# Tuning an antibody against the KH-like domain of Der

Our target is the KH-like domain of Der, a bacterial GTPase involved in ribosome assembly, here from Orientia tsutsugamushi. The site is mostly helical: two helices, the loop following the first, and the edge of a nearby strand.

Here is the target: KRVTTGTLNQWLAKAMSNSPLPFQSHGKRVKIKYCTQTKARPPTIKLFCNNIESIDESYKRYLINNFKLNFDIAAGVPVRLSFVKGK

And here is our starting binder, an antibody Fv: VH: QVQLVQSGAEVKKPGSSVKVSCKASGYTFTNYGISWVRQAPGQGLEYLGIIKPGYGATNYNEKFKGRVTITADKSTSTAYMELSSLRSEDTAVYYCARSTFGTVKGPNGFDVWGQGTMVTVSS VL: DVVMTQSPLSLPVTLGQPASISCRSSQSLLTYYGLTFLYWFQQRPGQSPRRLIYEVSNRDSGVPDRFSGSGSGTDFTLKISRVEAEDVGVYYCMQSTQGHPTFGQGTKLEIK

Co-folded model of the target and the binder:
Amino acid sequence: KRVTTGTLNQWLAKAMSNSPLPFQSHGKRVKIKYCTQTKARPPTIKLFCNNIESIDESYKRYLINNFKLNFDIAAGVPVRLSFVKGK
Amino acid sequence: QVQLVQSGAEVKKPGSSVKVSCKASGYTFTNYGISWVRQAPGQGLEYLGIIKPGYGATNYNEKFKGRVTITADKSTSTAYMELSSLRSEDTAVYYCARSTFGTVKGPNGFDVWGQGTMVTVSS
Amino acid sequence: DVVMTQSPLSLPVTLGQPASISCRSSQSLLTYYGLTFLYWFQQRPGQSPRRLIYEVSNRDSGVPDRFSGSGSGTDFTLKISRVEAEDVGVYYCMQSTQGHPTFGQGTKLEIK
């Protein structure tokens, strides 16, 4: 499934508004600025962050499952998240 | 009818812990988050954190530096907030509130609130 | 943390007259695609908060149309076109656009 960048970022903004990212080591907050879909098979989402330290696994699961729910993707379909340092 | 019903008032000594429950009904528990917000007497509202029971994800206000633990029991549709190392400034009414997961189709934010639980910390 | 500053903190109003409450954020609340997660809550005496407005200007179900929200960026306003007796209480703005949710100090609306 391919989702336009505009729609994808509206989804991301809403998903994060109720559940901000947890703090990383050293007390700094990770910010995800925007995202884009780089592949459709499997759906692969690249998320541009101010910091590339590891994101909590439960938060990743939240994002993946929220994505699947919002875009009618079956629970068994893999979705990949790639976190990159970006602008 | 969507409801959040909280446990009763608590009186605690400094240094101890308190655990407040929030039982949800009238909706699919795992489709929403439960957030916790407190209000000291005569003061405004302060966010503590959130749990997303369907995903096990939590997030906390850094001000509390690990003193807050939020959990949920899906089988009873109940969320819990535990605050440890209590101080007198933790005296407040503690609310749970339902949070949407930010679907593109619905409104976000705290749409349903519990009745509040007064926690008094005194020596 | 994003600081939300409300004014006035105390708002005595004559019944039937308009009321206006200002909320200013310490950081812009715009997201990449222009969404702003700015809310208004009403807390009547002795009650839990109740959501009135979500996403700047959208009224919640069951909220009278005399309540309206507006604003963008850092400046937001809640207006009540004609204040009624049941409007007494404390009003809070809240943002969830940047970091964890943060609330304004509250504005106490009273009938004079």

Numbering runs sequentially along each chain. Every structure and outcome here is computed, with nothing measured. Each round mutates the best design so far, which we call the baseline.

## Round 1: heavy-chain A57Y

We begin in CDR-H2 with heavy-chain A57Y, where the alanine only grazes target Ser58. Carrying this mutation, the binder is predicted to bind better than the start, so it becomes our baseline.

The tyrosine lies against target Ser19, Tyr59 and Tyr62. Its ring probably bridges loop and helix in a way that a methyl group cannot.

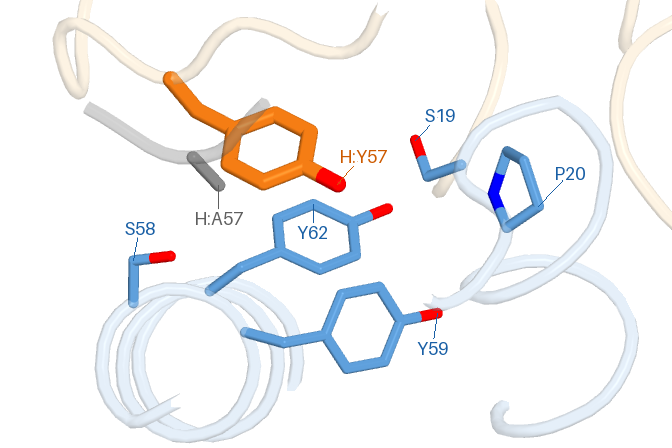
Heavy-chain A57Y, with the old side chain gray, the new one orange, and target Ser19, Pro20, Ser58, Tyr59 and Tyr62 blue. The close-ups each come from a single predicted structure, whose polar contacts are dashed; only those that persist from model to model count as bonds in the text.

## Round 2: heavy-chain Y57A/G102Y, light-chain T31E/P101Q

Now take heavy-chain Y57A/G102Y with light-chain T31E/P101Q. Heavy-chain Tyr57 makes the contacts we just met, and Gly102 in CDR-H3 skims target Lys14, Ala15, Asn66 and Asn70. Light-chain Thr31 rests on target Ala13, while light-chain Pro101 has no regular partner.

Following these mutations, the complex shows impaired predicted binding, and the baseline stays. The variant cannot be placed reliably on the target. Losing the ring at 57 plausibly contributes, given round 1.

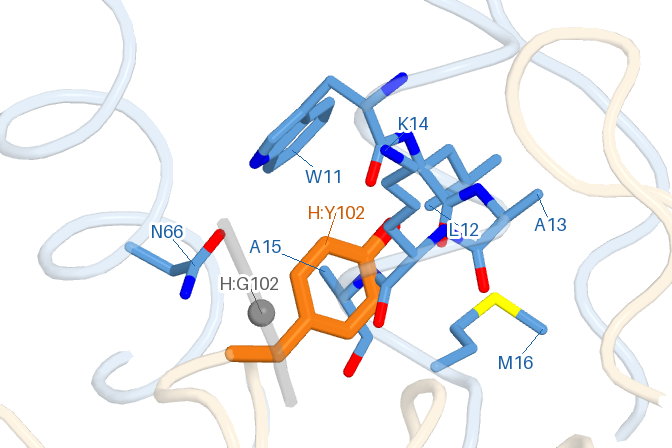
Heavy-chain G102Y, laid onto the earlier design's pose, near target Trp11, Lys14, Ala15 and Asn66.

## Round 3: heavy-chain N59I/G102L, light-chain L35D/G99L

Here we combine heavy-chain N59I/G102L with light-chain L35D/G99L. Heavy-chain Asn59 hydrogen-bonds to the backbone of target Pro20, light-chain Leu35 leans on target Gln10, and both glycines make only glancing contact.

Predicted binding trails the baseline by a wide margin. No dependable pose emerges, so we cannot assign blame, although isoleucine cannot supply asparagine's side-chain hydrogen bond.

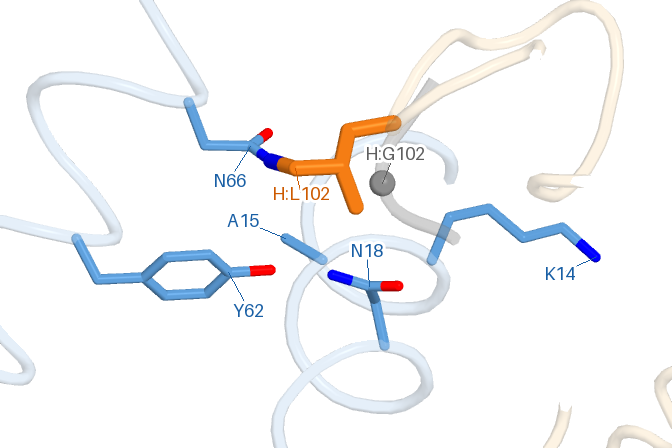
Heavy-chain G102L with target Lys14, Ala15, Asn18, Tyr62 and Asn66.

## Round 4: heavy-chain S99V

Heavy-chain S99V changes a serine at the base of CDR-H3 that hardly reaches target Asn18. Set against the baseline, the computed affinity comes out far ahead, and we carry the valine forward.

It now sits against Asn18, and its branched, nonpolar side chain likely fills space that serine left open. Elsewhere, heavy-chain Tyr55 engages target Arg61, while heavy-chain Asn59 loses its hydrogen bond to target Pro20.

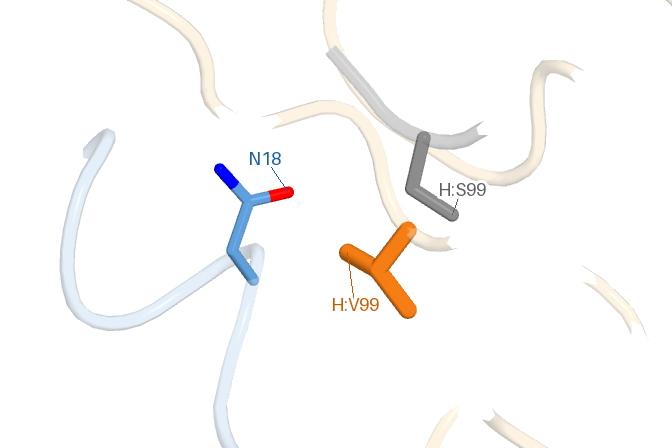
Heavy-chain S99V beside target Asn18.

## Round 5: light-chain S96I

In CDR-L3, light-chain S96I replaces a serine that hydrogen-bonds to the backbone of target Ser17. Modelled binding deteriorates sharply from the baseline.

Isoleucine presses against target Ser17 and Asn18, and its neighbours gain contacts, but that hydrogen bond is gone. Compare this with round 4: this serine has a polar partner, and the position probably needs its hydroxyl, its small size, or both.

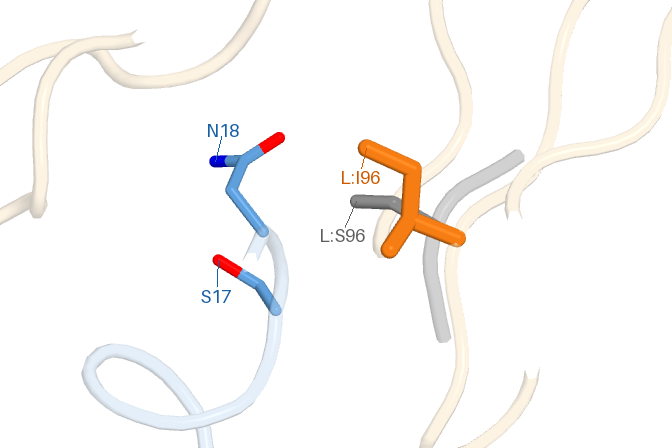
Light-chain S96I beside target Ser17 and Asn18.

## Round 6: heavy-chain K52N/Y55G/G102P, light-chain T31E

Next comes heavy-chain K52N/Y55G/G102P with light-chain T31E. Heavy-chain Lys52 touches target Ser19 and Tyr62, and heavy-chain Tyr55 covers target Arg61, Tyr62 and Asn65. The other two residues make only marginal contact. Carrying these mutations, the binder improves on the baseline in predicted binding, and we keep all four.

On the heavy chain, Asn52 hydrogen-bonds to target Ser19, Gly55 retains a backbone hydrogen bond to target Arg61, and Pro102 nestles against target Lys14 and Asn66. Light-chain Glu31 has no steady contact. This round alone cannot tell us which mutation matters.

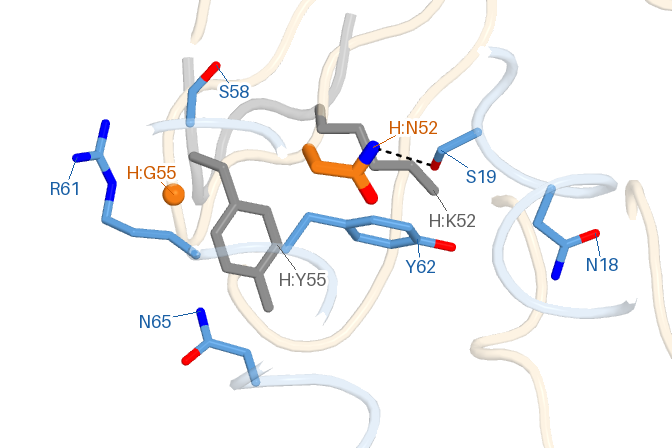
Heavy-chain Y55G/K52N with target Ser19, Arg61, Tyr62 and Asn65.

## Round 7: heavy-chain N31Y/G55E/V104Y/G109S

Consider heavy-chain N31Y/G55E/V104Y/G109S. Asn31 touches target Leu69, while the backbones of Gly55 and Gly109 hydrogen-bond to target Arg61 and Asn18, respectively. Val104 lies on target Gln10 and Trp11, its backbone bonding to target Lys14 and Asn70.

Following these mutations, the complex shows severely impaired predicted binding relative to the baseline, and its pose is uncertain. Every replacement is larger, so crowding is one possibility.

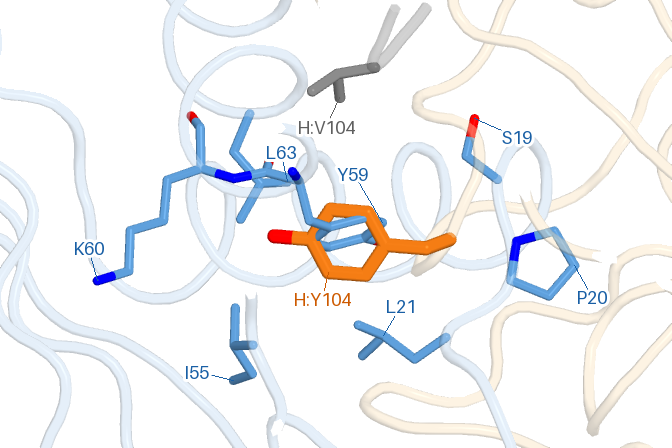
Heavy-chain V104Y, laid onto the earlier design's pose, with target Ser19, Pro20, Leu21 and Tyr59.

## Round 8: heavy-chain G56S/F101S, light-chain L35K/G99D

We turn to heavy-chain G56S/F101S with light-chain L35K/G99D. Heavy-chain Phe101 rests on target Leu69, and light-chain Leu35 on target Gln10 and Lys14; the glycines merely brush the surface. Binding by this variant is expected to trail the baseline.

Light-chain Asp99 gains a salt bridge to target Arg29. However, heavy-chain Ser101 scarcely reaches Leu69, and light-chain Lys35 puts a positive charge beside Lys14. Those costs may outweigh the bridge.

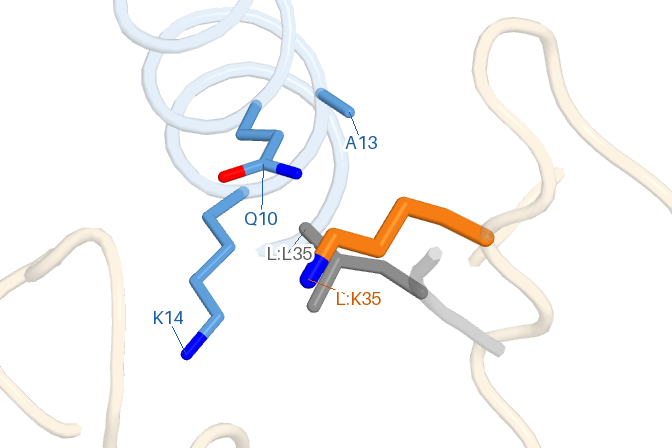
Light-chain L35K with target Gln10, Ala13 and Lys14.

## Round 9: heavy-chain N31M/I50L/N59L, light-chain F37W

This round joins heavy-chain N31M/I50L/N59L to light-chain F37W. On the heavy chain, Asn31 touches target Leu69, Ile50 skirts target Asn18 through Pro20, and Asn59 hydrogen-bonds to that proline's backbone. Light-chain Phe37 covers target Ala13, Lys14 and Ser17.

Against the baseline, computed affinity comes out far behind. Heavy-chain Leu59 contacts target Pro20 and Pro22 without the hydrogen bond, and heavy-chain Glu62 leaves target Phe23. The other replacements keep their partners, so the contacts hardly explain such a large drop.

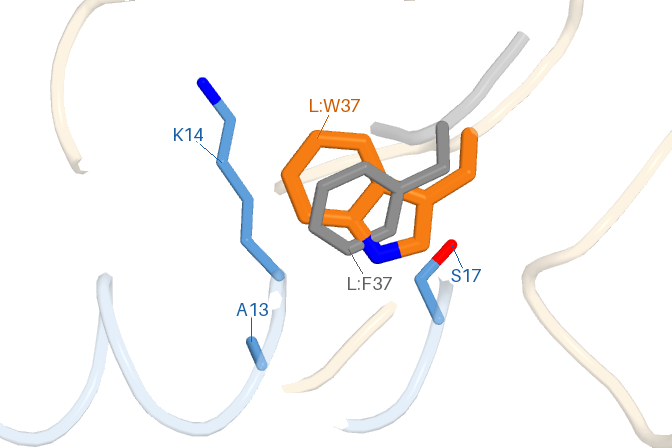
Light-chain F37W with target Ala13, Lys14 and Ser17.

## Round 10: heavy-chain G54T/Y57F/F101P, light-chain G99Y

Now we have heavy-chain G54T/Y57F/F101P with light-chain G99Y. Heavy-chain Tyr57 lies against target Ser19, Ser58 and Tyr59 and hydrogen-bonds to the backbone of target Pro20. Heavy-chain Phe101 meets target Leu69, and both glycines make little contact.

Predicted binding deteriorates from the baseline. All four new side chains touch the target, but heavy-chain Phe57 lacks the bonding hydroxyl, and heavy-chain Gly55 loses its bond to target Arg61. The added packing may not repay those polar losses.

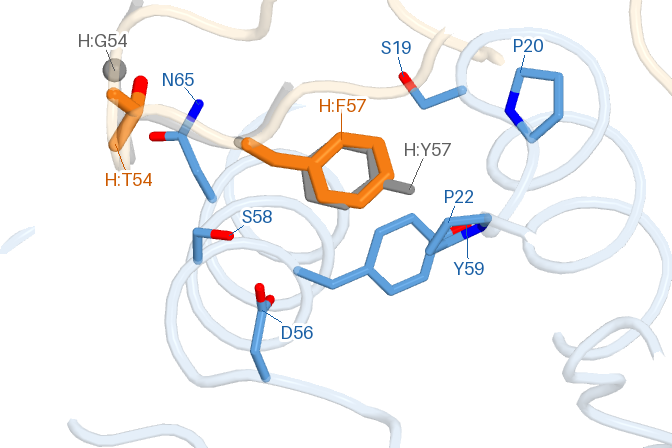
Heavy-chain Y57F/G54T with target Ser19, Pro20, Pro22, Ser58, Tyr59 and Asn65.

## Round 11: heavy-chain N52K

Heavy-chain N52K restores the starting lysine, replacing an asparagine that hydrogen-bonds to target Ser19 and touches target Tyr62. Carrying it, the binder is predicted to bind less well than the baseline.

Lysine keeps both contacts and adds a bond to target Asn18, but light-chain Ser96 loses its bonds to target Ser17. The shorter, neutral asparagine seems to fit with less disturbance to the wider interface.

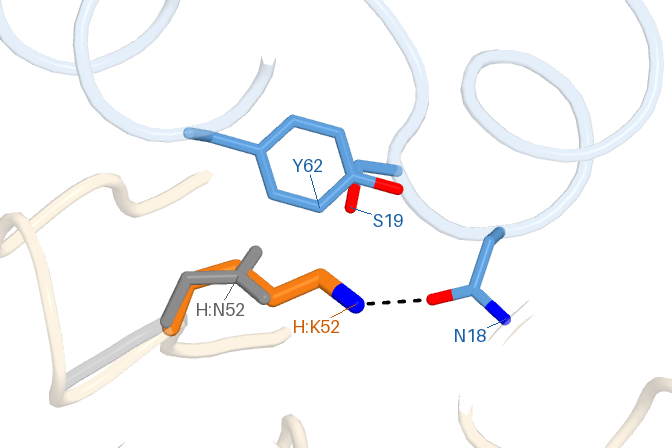
Heavy-chain N52K with target Asn18, Ser19 and Tyr62.

## Round 12: heavy-chain G55Y

Heavy-chain G55Y also restores a starting residue, where glycine's backbone bonds to target Arg61. Following this mutation, the complex shows much weaker modelled binding than the baseline.

Tyrosine keeps that bond and adds packing against target Tyr62 and Asn65, although heavy-chain Asn31 leaves target Leu69. The contacts offer no clear explanation. Perhaps glycine allows a loop shape that a side chain strains.

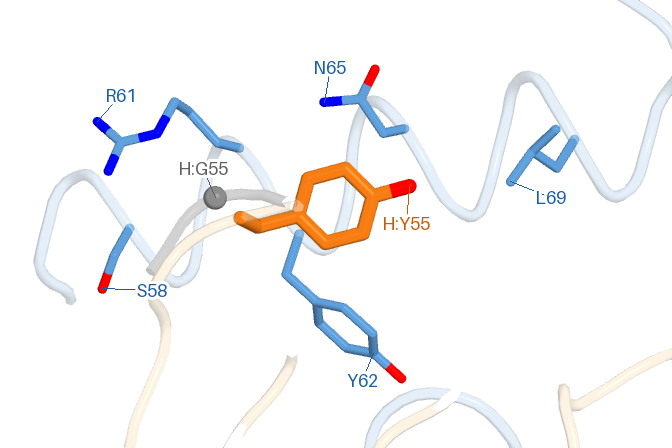
Heavy-chain G55Y with target Arg61, Tyr62, Asn65 and Leu69.

## Round 13: heavy-chain P102Y

With heavy-chain P102Y, we replace the proline lying against target Lys14 and Asn66. Predicted binding resembles that of the baseline, and proline stays.

Tyrosine reaches target Leu69 instead, while its CDR-H3 neighbours gain some contacts and lose others. The interface apparently adjusts to a large residue here, which cautions us against blaming rounds 2 and 3 on bulk at this position.

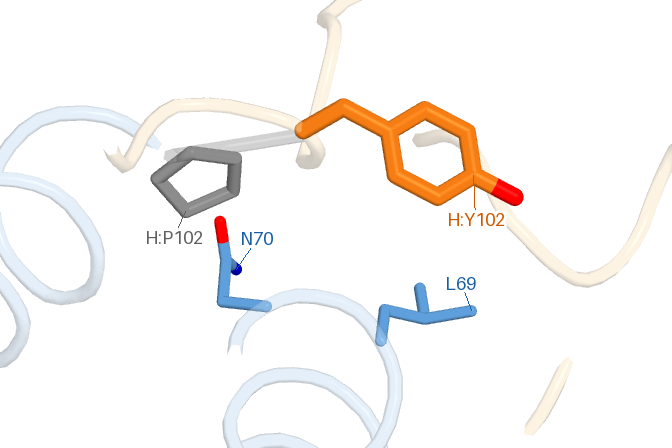
Heavy-chain P102Y, with the old binder laid onto the new pose, near target Leu69 and Asn70.

## Round 14: light-chain F37D

Light-chain F37D changes the CDR-L1 ring that covers target Ala13, Lys14 and Ser17. Set against the baseline, the expected affinity comes out far behind.

Aspartate touches and hydrogen-bonds to Ser17, but gives up the other two residues and forms no salt bridge with Lys14. This patch of helix probably prefers a broad nonpolar face.

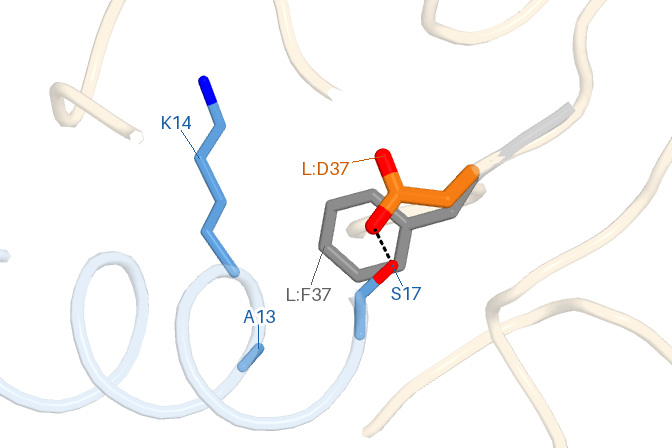
Light-chain F37D with target Ala13, Lys14 and Ser17.

## Round 15: heavy-chain G55W

Heavy-chain G55W takes us back to the glycine whose backbone bonds to target Arg61. Computed binding deteriorates relative to the baseline.

Tryptophan spreads over target Arg61, Tyr62 and Asn65, but the backbone bond disappears. It costs less than the smaller tyrosine did, so size alone is no explanation. A preference for glycine's backbone freedom would fit both results.

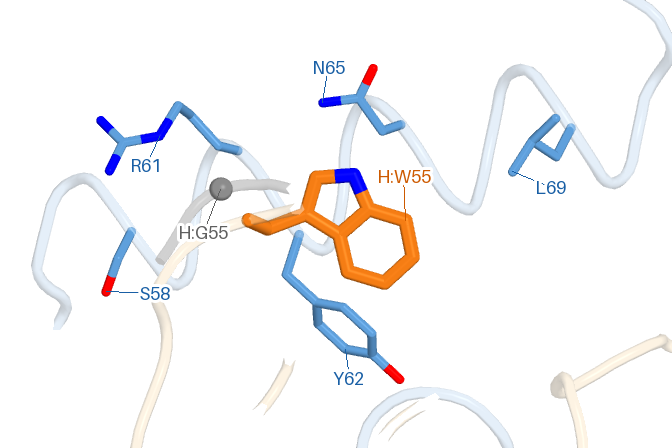
Heavy-chain G55W with target Arg61, Tyr62, Asn65 and Leu69.

## Heavy-chain K52N/Y55G/A57Y/S99V/G102P with light-chain T31E

Our best design carries the mutations from rounds 1, 4 and 6. It is predicted to bind far better than the start, and its interface is modelled with confidence.

Here is its sequence: VH: QVQLVQSGAEVKKPGSSVKVSCKASGYTFTNYGISWVRQAPGQGLEYLGIINPGGGYTNYNEKFKGRVTITADKSTSTAYMELSSLRSEDTAVYYCARVTFPTVKGPNGFDVWGQGTMVTVSS VL: DVVMTQSPLSLPVTLGQPASISCRSSQSLLEYYGLTFLYWFQQRPGQSPRRLIYEVSNRDSGVPDRFSGSGSGTDFTLKISRVEAEDVGVYYCMQSTQGHPTFGQGTKLEIK

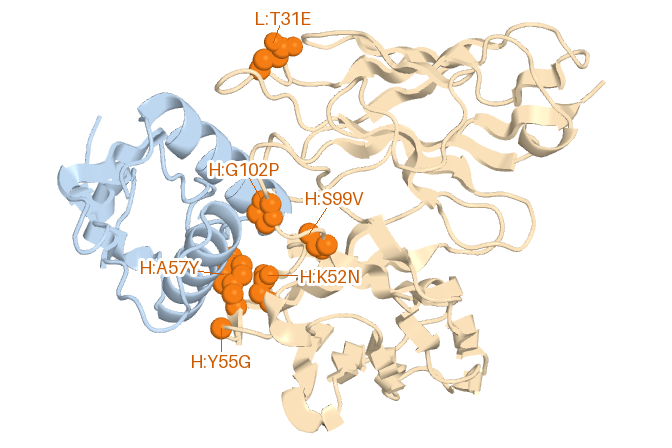
The whole final complex, with the target pale blue, the binder pale orange, and side chains that differ from the start as orange spheres.

So what does this target want? In heavy-chain CDR-H3, the predictions favor a compact, nonpolar Val99 against target Asn18. The rest of that loop lays backbone hydrogen bonds onto target Lys14, Asn18 and Asn70, with heavy-chain Val104 on target Gln10 and Trp11. Heavy-chain position 102 accepts either proline or tyrosine.

In heavy-chain CDR-H2, they favor a short, neutral asparagine at 52, glycine at 55, and tyrosine at 57, spanning the target's loop and helix. Heavy-chain Asn59 and Phe101 look worth keeping, though neither was changed alone.

On the light chain, they favor aromatic Phe37 over the first helix and small, polar Ser96 beside target Ser17, while light-chain Glu55 supplies a salt bridge to target Lys14.

They argue against lysine at heavy-chain 52, large aromatics at heavy-chain 55, aspartate at light-chain 37, isoleucine at light-chain 96 and, more tentatively, positive charge beside target Lys14. Be wary of extra packing that comes at the price of an existing hydrogen bond.